# Side-chain changes in a minibinder against an archaeal putative nickel-responsive regulator

The starting design was an 85-residue, three-helix minibinder that laid its first two helices across the β-strands of its target, a putative nickel-responsive regulator from Archaea. All structures described here were modeled, and every judgment of binding was a prediction drawn from those models, with nothing measured.

Target sequence: MDNVTRIGVSIEPDLLSLFDEMIEKKGYGTRSEAIRDLIRDALTDRVVQDEDANVCGTITLIYNHHKGDVKEKLTDIQHQNHNLISSSIHIHLDLERCLEVLIVSGKVRDIKRLADTLGSVRGVQNGIPVMLSGEITEHRHFEDVHDHEGIHTHHDD

Starting design: MSRRARRFLRRILKKIKKMIRQMFRRFKKNPEKAEKFVIAALRAVLKHIRNRLRRYDSKEVQELAEKLLKEALQFIKELLEEARR

Modelled complex:
């Protein structure tokens, strides 16, 4: 596990009150948790500005599996884009709703297009959050990620 | 935690462990990349569980999320150690 570094920040009282309301509404446990997510999102936005960058990430789907043929349509789209999808996890949140998280990798442009396509299916709720990070070198079939580009690894503690 | 919540936790954890094992198998030669991918997926799952399971009280949801995270991280650690042998 990585060590954490403590920092101090000065924030206007009214702004901090609004931030604390957002934290509670979104279900964060601490200010530090919320701040780390904001920093991570900002760093991810810097990487995703390059539409041709190869990144990894997740696409999150929430849908009502009782509505029409939504699951069949989502499955077809995923099959058509199998080169971008490394794995997935499917969770029944309750009797009506499914959560599906797709682990994806590829060009930012292609991942955004995939997310837009999945989100356009009738029955999919709320926008499709895409979390993107890092460079990866990608083979066509994704089963072999060996490459000779520069640094593409992360460090351990 | 209620009996129903424990059953839900076991079901989700089983699915999460299956996904984790699959990713480490797919990235056999680069287990650190597999770890990166599964952590991202785990964060997404936990975020939506915390936000969408309001039918349980907040203490029960917090216990469920903490236990899920602890068990998933331990399983990731075990697989990472195996891959480095």
């Amino acid at each position: 596990m990585d060590n954490v570094t403590r920092i101090g920040v000065s924030i206007e009282p009214d702004l901090l009150s609004l931030f604390d309301e957002m934290i509670e509404k979104k279900g964060y446990g601490t200010r530090s948790e919320a701040i780390r997510d904001l920093i991570r999102d900002a760093l991810t936005d810097r990487v995703v500005q390059d539409e041709d960058a190869n990144v990894c990430g997740t696409i999150t789907l929430i849908y009502n599996h009782h509505k029409g043929d939504v699951k069949e349509k989502l499955t077809d789209i995923q099959h058509q884009n199998h080169n971008l999808i490394s794995s997935s996890i499917h969770i029944h949140l309750d009797l009506e709703r499914c959560l599906e998280v797709l682990i994806v990798s590829g060009k930012v442009r292609d991942i955004k297009r995939l997310a837009d396509t999945l989100g356009s299916v009738r029955g999919v709720q709320n926008g499709i959050p895409v979390m993107l990070s890092g460079e990866i070198t990608e083979h066509r079939h994704f089963e072999d990620v060996h490459d000779h580009e520069g640094i593409h690894t992360h460090h351990d503690d | 935690m209620s009996r129903r919540a424990r059953r839900f936790l076991r079901r989700i954890l089983k699915k999460i462990k299956k996904m984790i094992r699959q990713m480490f198998r797919r990235f056999k030669k680069n287990p650190e990349k597999a770890e990166k991918f599964v952590i991202a997926a785990l964060r997404a799952v936990l975020k939506h569980i915390r936000n969408r399971l309001r039918r349980y009280d907040s203490k029960e949801v917090q216990e469920l999320a903490e236990k899920l995270l602890k068990e998933a991280l331990q399983f990731i650690k075990e697989l990472l150690e195996e891959a480095r042998r």

On binder helix 1, I12, I16, M19 and M23 covered target I91, I89 and I103, while K15, Q22 and R26 hydrogen-bonded along the strand running from target S86 to H90. On helix 2, F37, A41, A44 and V45 lay over target C56, I103, V101 and I91. Farther along, binder H48 met target T60, I62 and L99, and binder R52 rested on target I62 and L93, with a backbone hydrogen bond to target R97.

Each mutant was made from, and compared with, the best design up to that point, called the template. All changes were in the binder, and target residues are marked as such.

## Helix 2 and the preceding loop

The mutant carrying E32D, A41L and L73F was a much poorer predicted binder than the starting design. It could not be placed reliably on the target. Of the three original residues, only A41 had made steady contact, against target I103. Leucine may have been too large for that spot, although the other changes could have contributed.

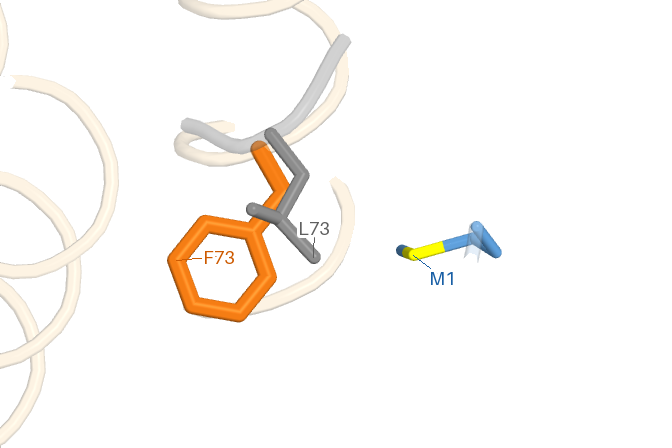
L73F near target M1, with the mutant laid onto the earlier pose; the old side chain is gray, the new one orange and target residues blue. Dashes in these pictures mark polar contacts in a single prediction; the text counts only contacts that most of the models share.

Combining F27W, K33Y and L53F gave a comparable predicted binder, and the template was kept. In the loop, W27 gained a hydrogen bond to target S86 and lay against target S105 and I136, the latter also met by binder Y33. F53 made no lasting contact, and R52 exchanged its hydrogen bond to target R97 for one to the backbone of target L93. The added aromatic contacts came with no net predicted gain.

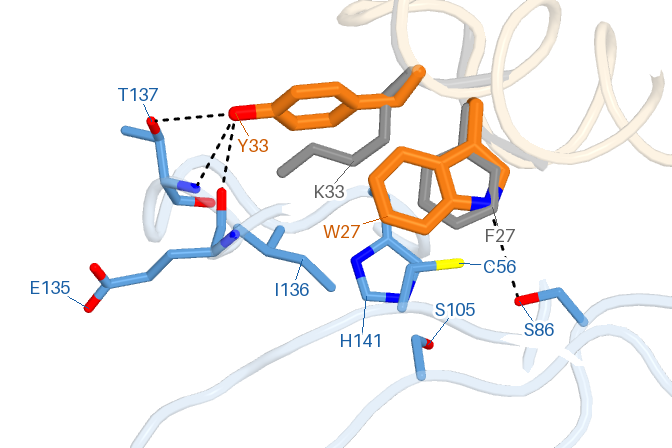
K33Y and F27W near target S86, S105 and I136, with the old binder laid onto the new pose.

With I16V, F27H and K33L, the design became a poorer predicted binder. L33 settled against target I136 and H27 found no steady partner, while V16, a carbon smaller than isoleucine, lost its contact with target I89. R52 also lost its hydrogen bond to target R97. Thinner hydrophobic packing under helix 1 was a plausible cause.

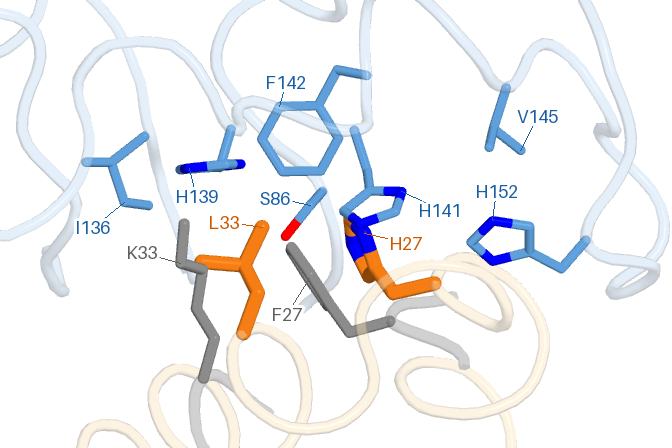
K33L and F27H with nearby target residues, including S86 and I136.

F27G, F37Y and A40Y produced a far poorer predicted binder, for which no dependable pose emerged. F37 had covered target C56 and I103, and A40 had just reached target T58. Two tyrosines a helical turn apart may have crowded this patch and introduced hydroxyls that were hard to bury, while glycine may have loosened the loop.

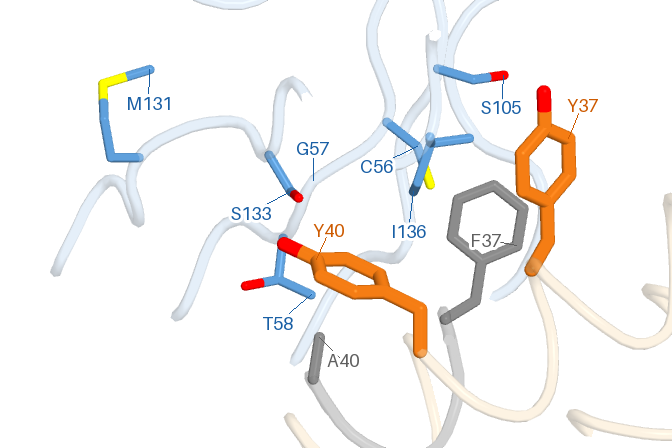
F37Y and A40Y beside target C56, T58, S105 and M131.

## Helix 1 and the flanks of helix 2

The changes K15D, E32D, K33H and R84Q made a much poorer predicted binder. K15 had lain along target I89 and hydrogen-bonded to the backbone of target H90, whereas the short aspartate met target I91 instead. The other changed residues made little or no contact. As the binder shifted, M19, A44 and V45 came away from target I103, V101 and I91, respectively, suggesting that the hydrophobic center had been disturbed.

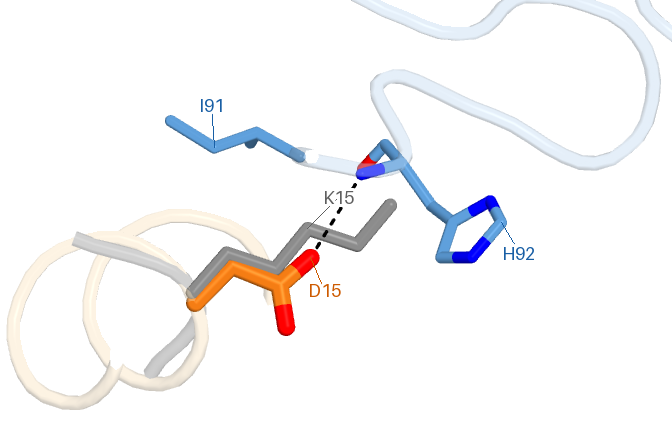
K15D near target I91 and H92, with the old binder laid onto the new pose.

The mutant with R11Y, K36H and R54Y was a better predicted binder and became the template. Y11 lay on target I91 and hydrogen-bonded to the backbone of target H92, H36 met target C56 and I136, and Y54 rested against target R97. K15 gave up its hydrogen bond. Three rings had replaced flexible, positively charged side chains that were largely unengaged, probably broadening the interface. R52 also no longer sat close to the like charge of target R97.

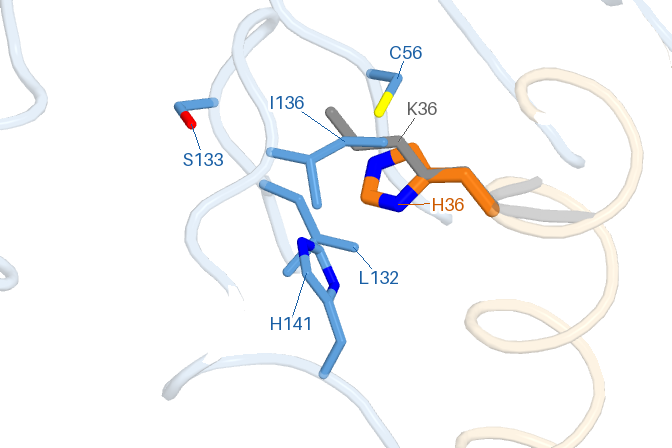
K36H near target C56, S133 and I136, with the old binder laid onto the new pose.

Introducing Y11I, L42F, R43H and Y54K left a far poorer predicted binder with no reliable placement. Both newly acquired tyrosines were removed: isoleucine could not offer a side-chain hydrogen bond to target H92, and lysine restored a positive charge at the position facing target R97. L42 and R43 had made little or no contact, though replacing them could have affected the binder's own fold.

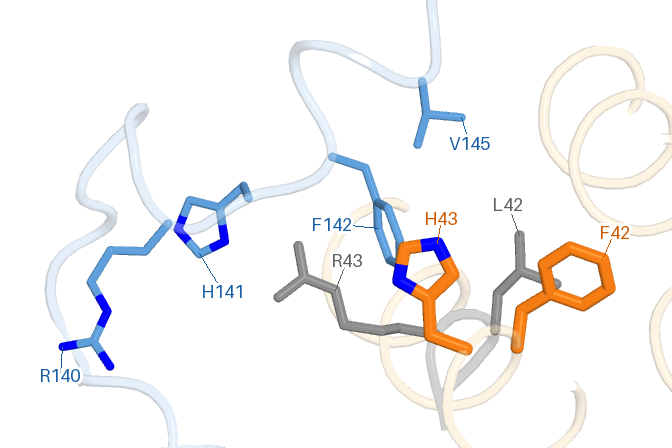
R43H and L42F near target R140, H141 and F142, with the mutant laid onto the earlier pose.

K15E, A40L and I49L together yielded a better predicted binder, and all three were carried forward. Where alanine had only grazed target T58, L40 reached target C56 and S133. E15 preserved the contact with target I89 that aspartate had lost, perhaps owing to its extra methylene. L49 brushed target L93 and L99, while binder H48 left the latter. The added packing at position 40 was a likely contributor, but it was not tested alone.

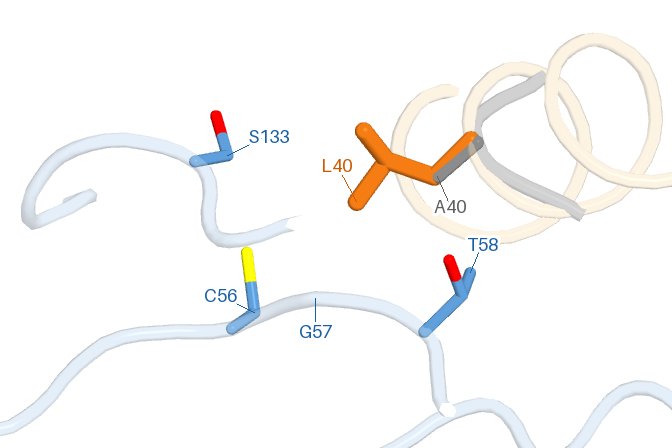
A40L near target C56, T58 and S133, with the old binder laid onto the new pose.

## The two ends of helix 2

A poorer predicted binder resulted from E32Q, R52K and L80I. K52 kept the backbone hydrogen bond to target R97 and the contact with target I62 but lost target L93, and binder M19 slipped off target I103. Neither Q32 nor I80 engaged the target. Because lysine preserved the charge, arginine's longer reach and flat guanidinium group may have been what suited this site.

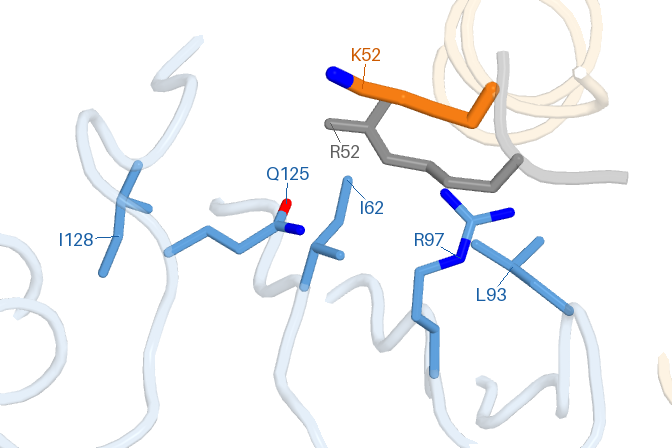
R52K among target I62, L93 and R97.

The F37W, L49Q and R52Y mutant was a much poorer predicted binder. W37 kept the contacts of phenylalanine and added target S105, and binder K47 gained a salt bridge to target D41. At the far end of the helix, however, polar Q49 made no steady contact, Y52 retained only target L93, and Y54 parted from target R97. These losses apparently outweighed the gains.

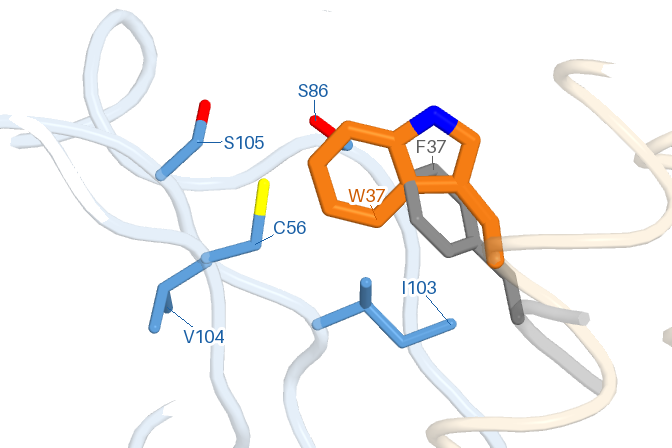
F37W beside target C56, S86, I103 and S105.

## The center of the sheet

I12V, I39M, A41G and R43K gave a better predicted binder, which became the template. V12 still rested on target I91, and M39 and K43 had no steady partners. G41 only skimmed target T58, V101 and I103, but in the shifted pose V45 gained target I89, while F8 lost its packing on target L93. Removing a methyl group may have let helix 2 seat more comfortably, although the contacts did not clearly explain the improvement.

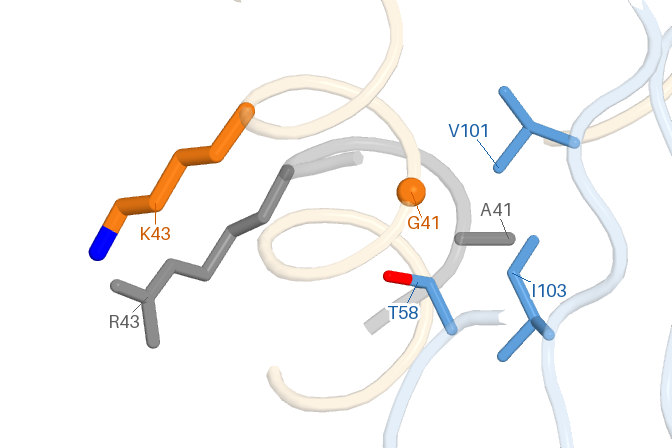
A41G and R43K with target T58, V101 and I103.

With F8V, K33T, L40F and A44R, the mutant was a far poorer predicted binder. V8 and T33 lost what had been light contacts. F40 met target T58 and L132 in place of target C56, and R44 exchanged target V101 for target V130. Although M19 and H48 gained hydrogen bonds, F37 came off target S86 and I103, and R52 lost its bond to target R97. Two large side chains facing the sheet probably displaced helix 2.

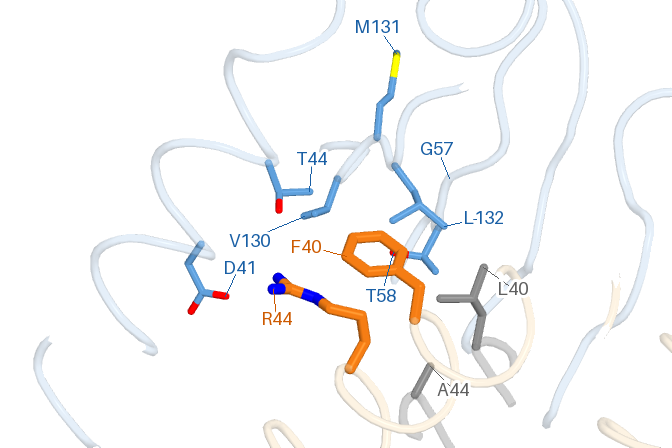
L40F and A44R near target T58, V130, M131 and L132.

## The loop after helix 2 and the hydrophobic face

Changing three loop residues, through N30L, L53Y and Y54F, made a much poorer predicted binder. Y53 lay against target I62, L93 and R97, the very residues with which binder R52 lost contact. L30 and F54 made no steady contact. The new tyrosine thus seemed to have displaced the arginine, and fresh packing of F8 and V45 on target I91 did not compensate.

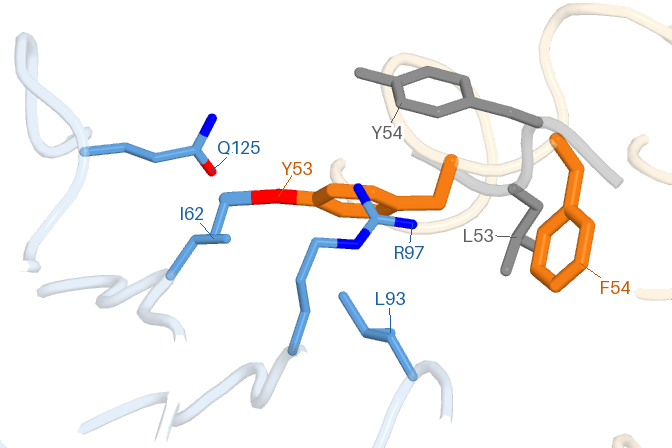
L53Y and Y54F near target I62, L93 and R97, with the old binder laid onto the new pose.

The combination of G41L, K47Y and Y54F was a poorer predicted binder than the template. F54 stayed on target R97, but Y47 lost the contact lysine had made with target M131. L41 reached target I89 and I103, while binder V45 and M19 lost those same partners and Q22 lost its hydrogen bond to target S87. Consistent with the earlier A41L mutant, leucine here may have acted as a wedge.

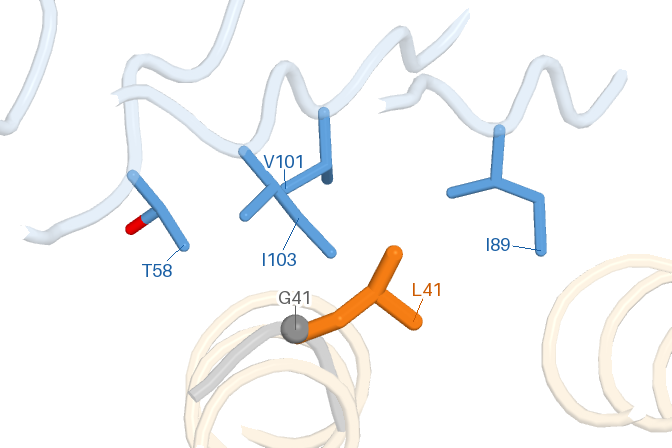
G41L among target T58, I89, V101 and I103, with the old binder laid onto the new pose.

F8L, M19G, L49Y and Y54F led to a far poorer predicted binder. Glycine removed the side chain that had covered target I103 and may also have destabilized helix 1. Y49 spread over target I91, L93 and L99, but L8 and F54 were unengaged. R52 lost its hydrogen bond to target R97 and again lay near that residue's positive charge.

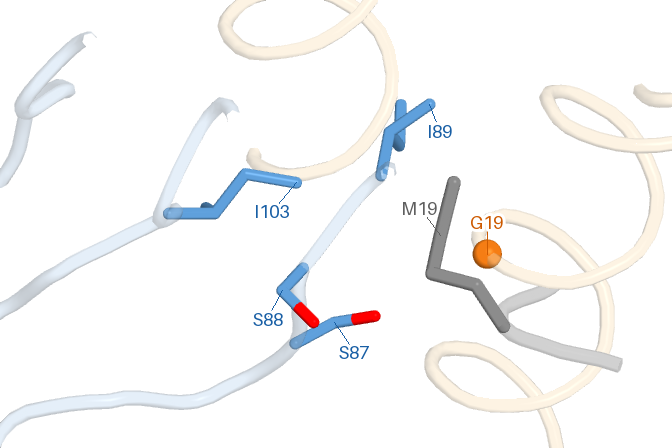
M19G beside target S87, S88, I89 and I103.

## The interface as a whole

The best design was the template containing R11Y, K36H and R54Y, then K15E, A40L and I49L, and finally I12V, I39M, A41G and R43K. It was a much better predicted binder than the starting design, and its interface was modeled with confidence.

Final design: MSRRARRFLRYVLKEIKKMIRQMFRRFKKNPEKAEHFVMLGLKAVLKHLRNRLYRYDSKEVQELAEKLLKEALQFIKELLEEARR

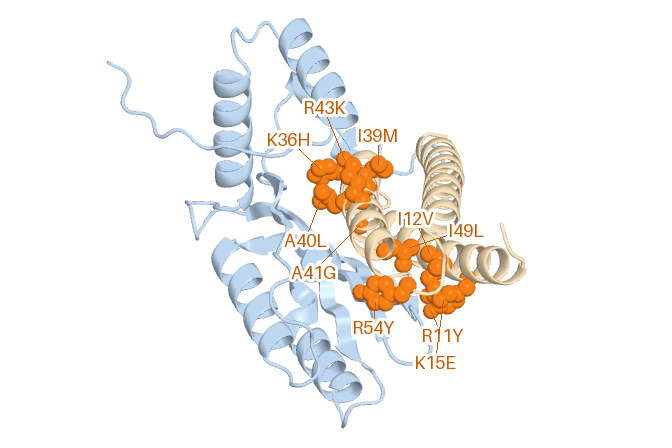
The final complex, with the target pale blue, the binder pale orange and side chains that differ from the start as orange spheres.

Because changes always came in groups, the preferences at single positions remained inferences. On helix 1, the predictions favored nonpolar V12, I16, M19 and M23 over target I91, I89 and I103, flanked by hydrogen bonds from Y11 to the backbone of target H92 and from Q22 to target S87. On helix 2, they favored F37 and a medium-sized aliphatic residue at 40 beside target C56, small residues at 41 and 44, and aliphatic V45 and L49 over target I89, V101 and L99. Arginine at 52 and tyrosine at 54 completed the interface around target I62, L93 and R97.

The predictions disfavored mutants with bulk at binder positions 41 or 44, aromatic rings at 40, shortened side chains at 16 or 19, aspartate at 15, or replacements for R52 and Y54. Above all, they argued against larger side chains that gained contacts by taking them from their neighbors.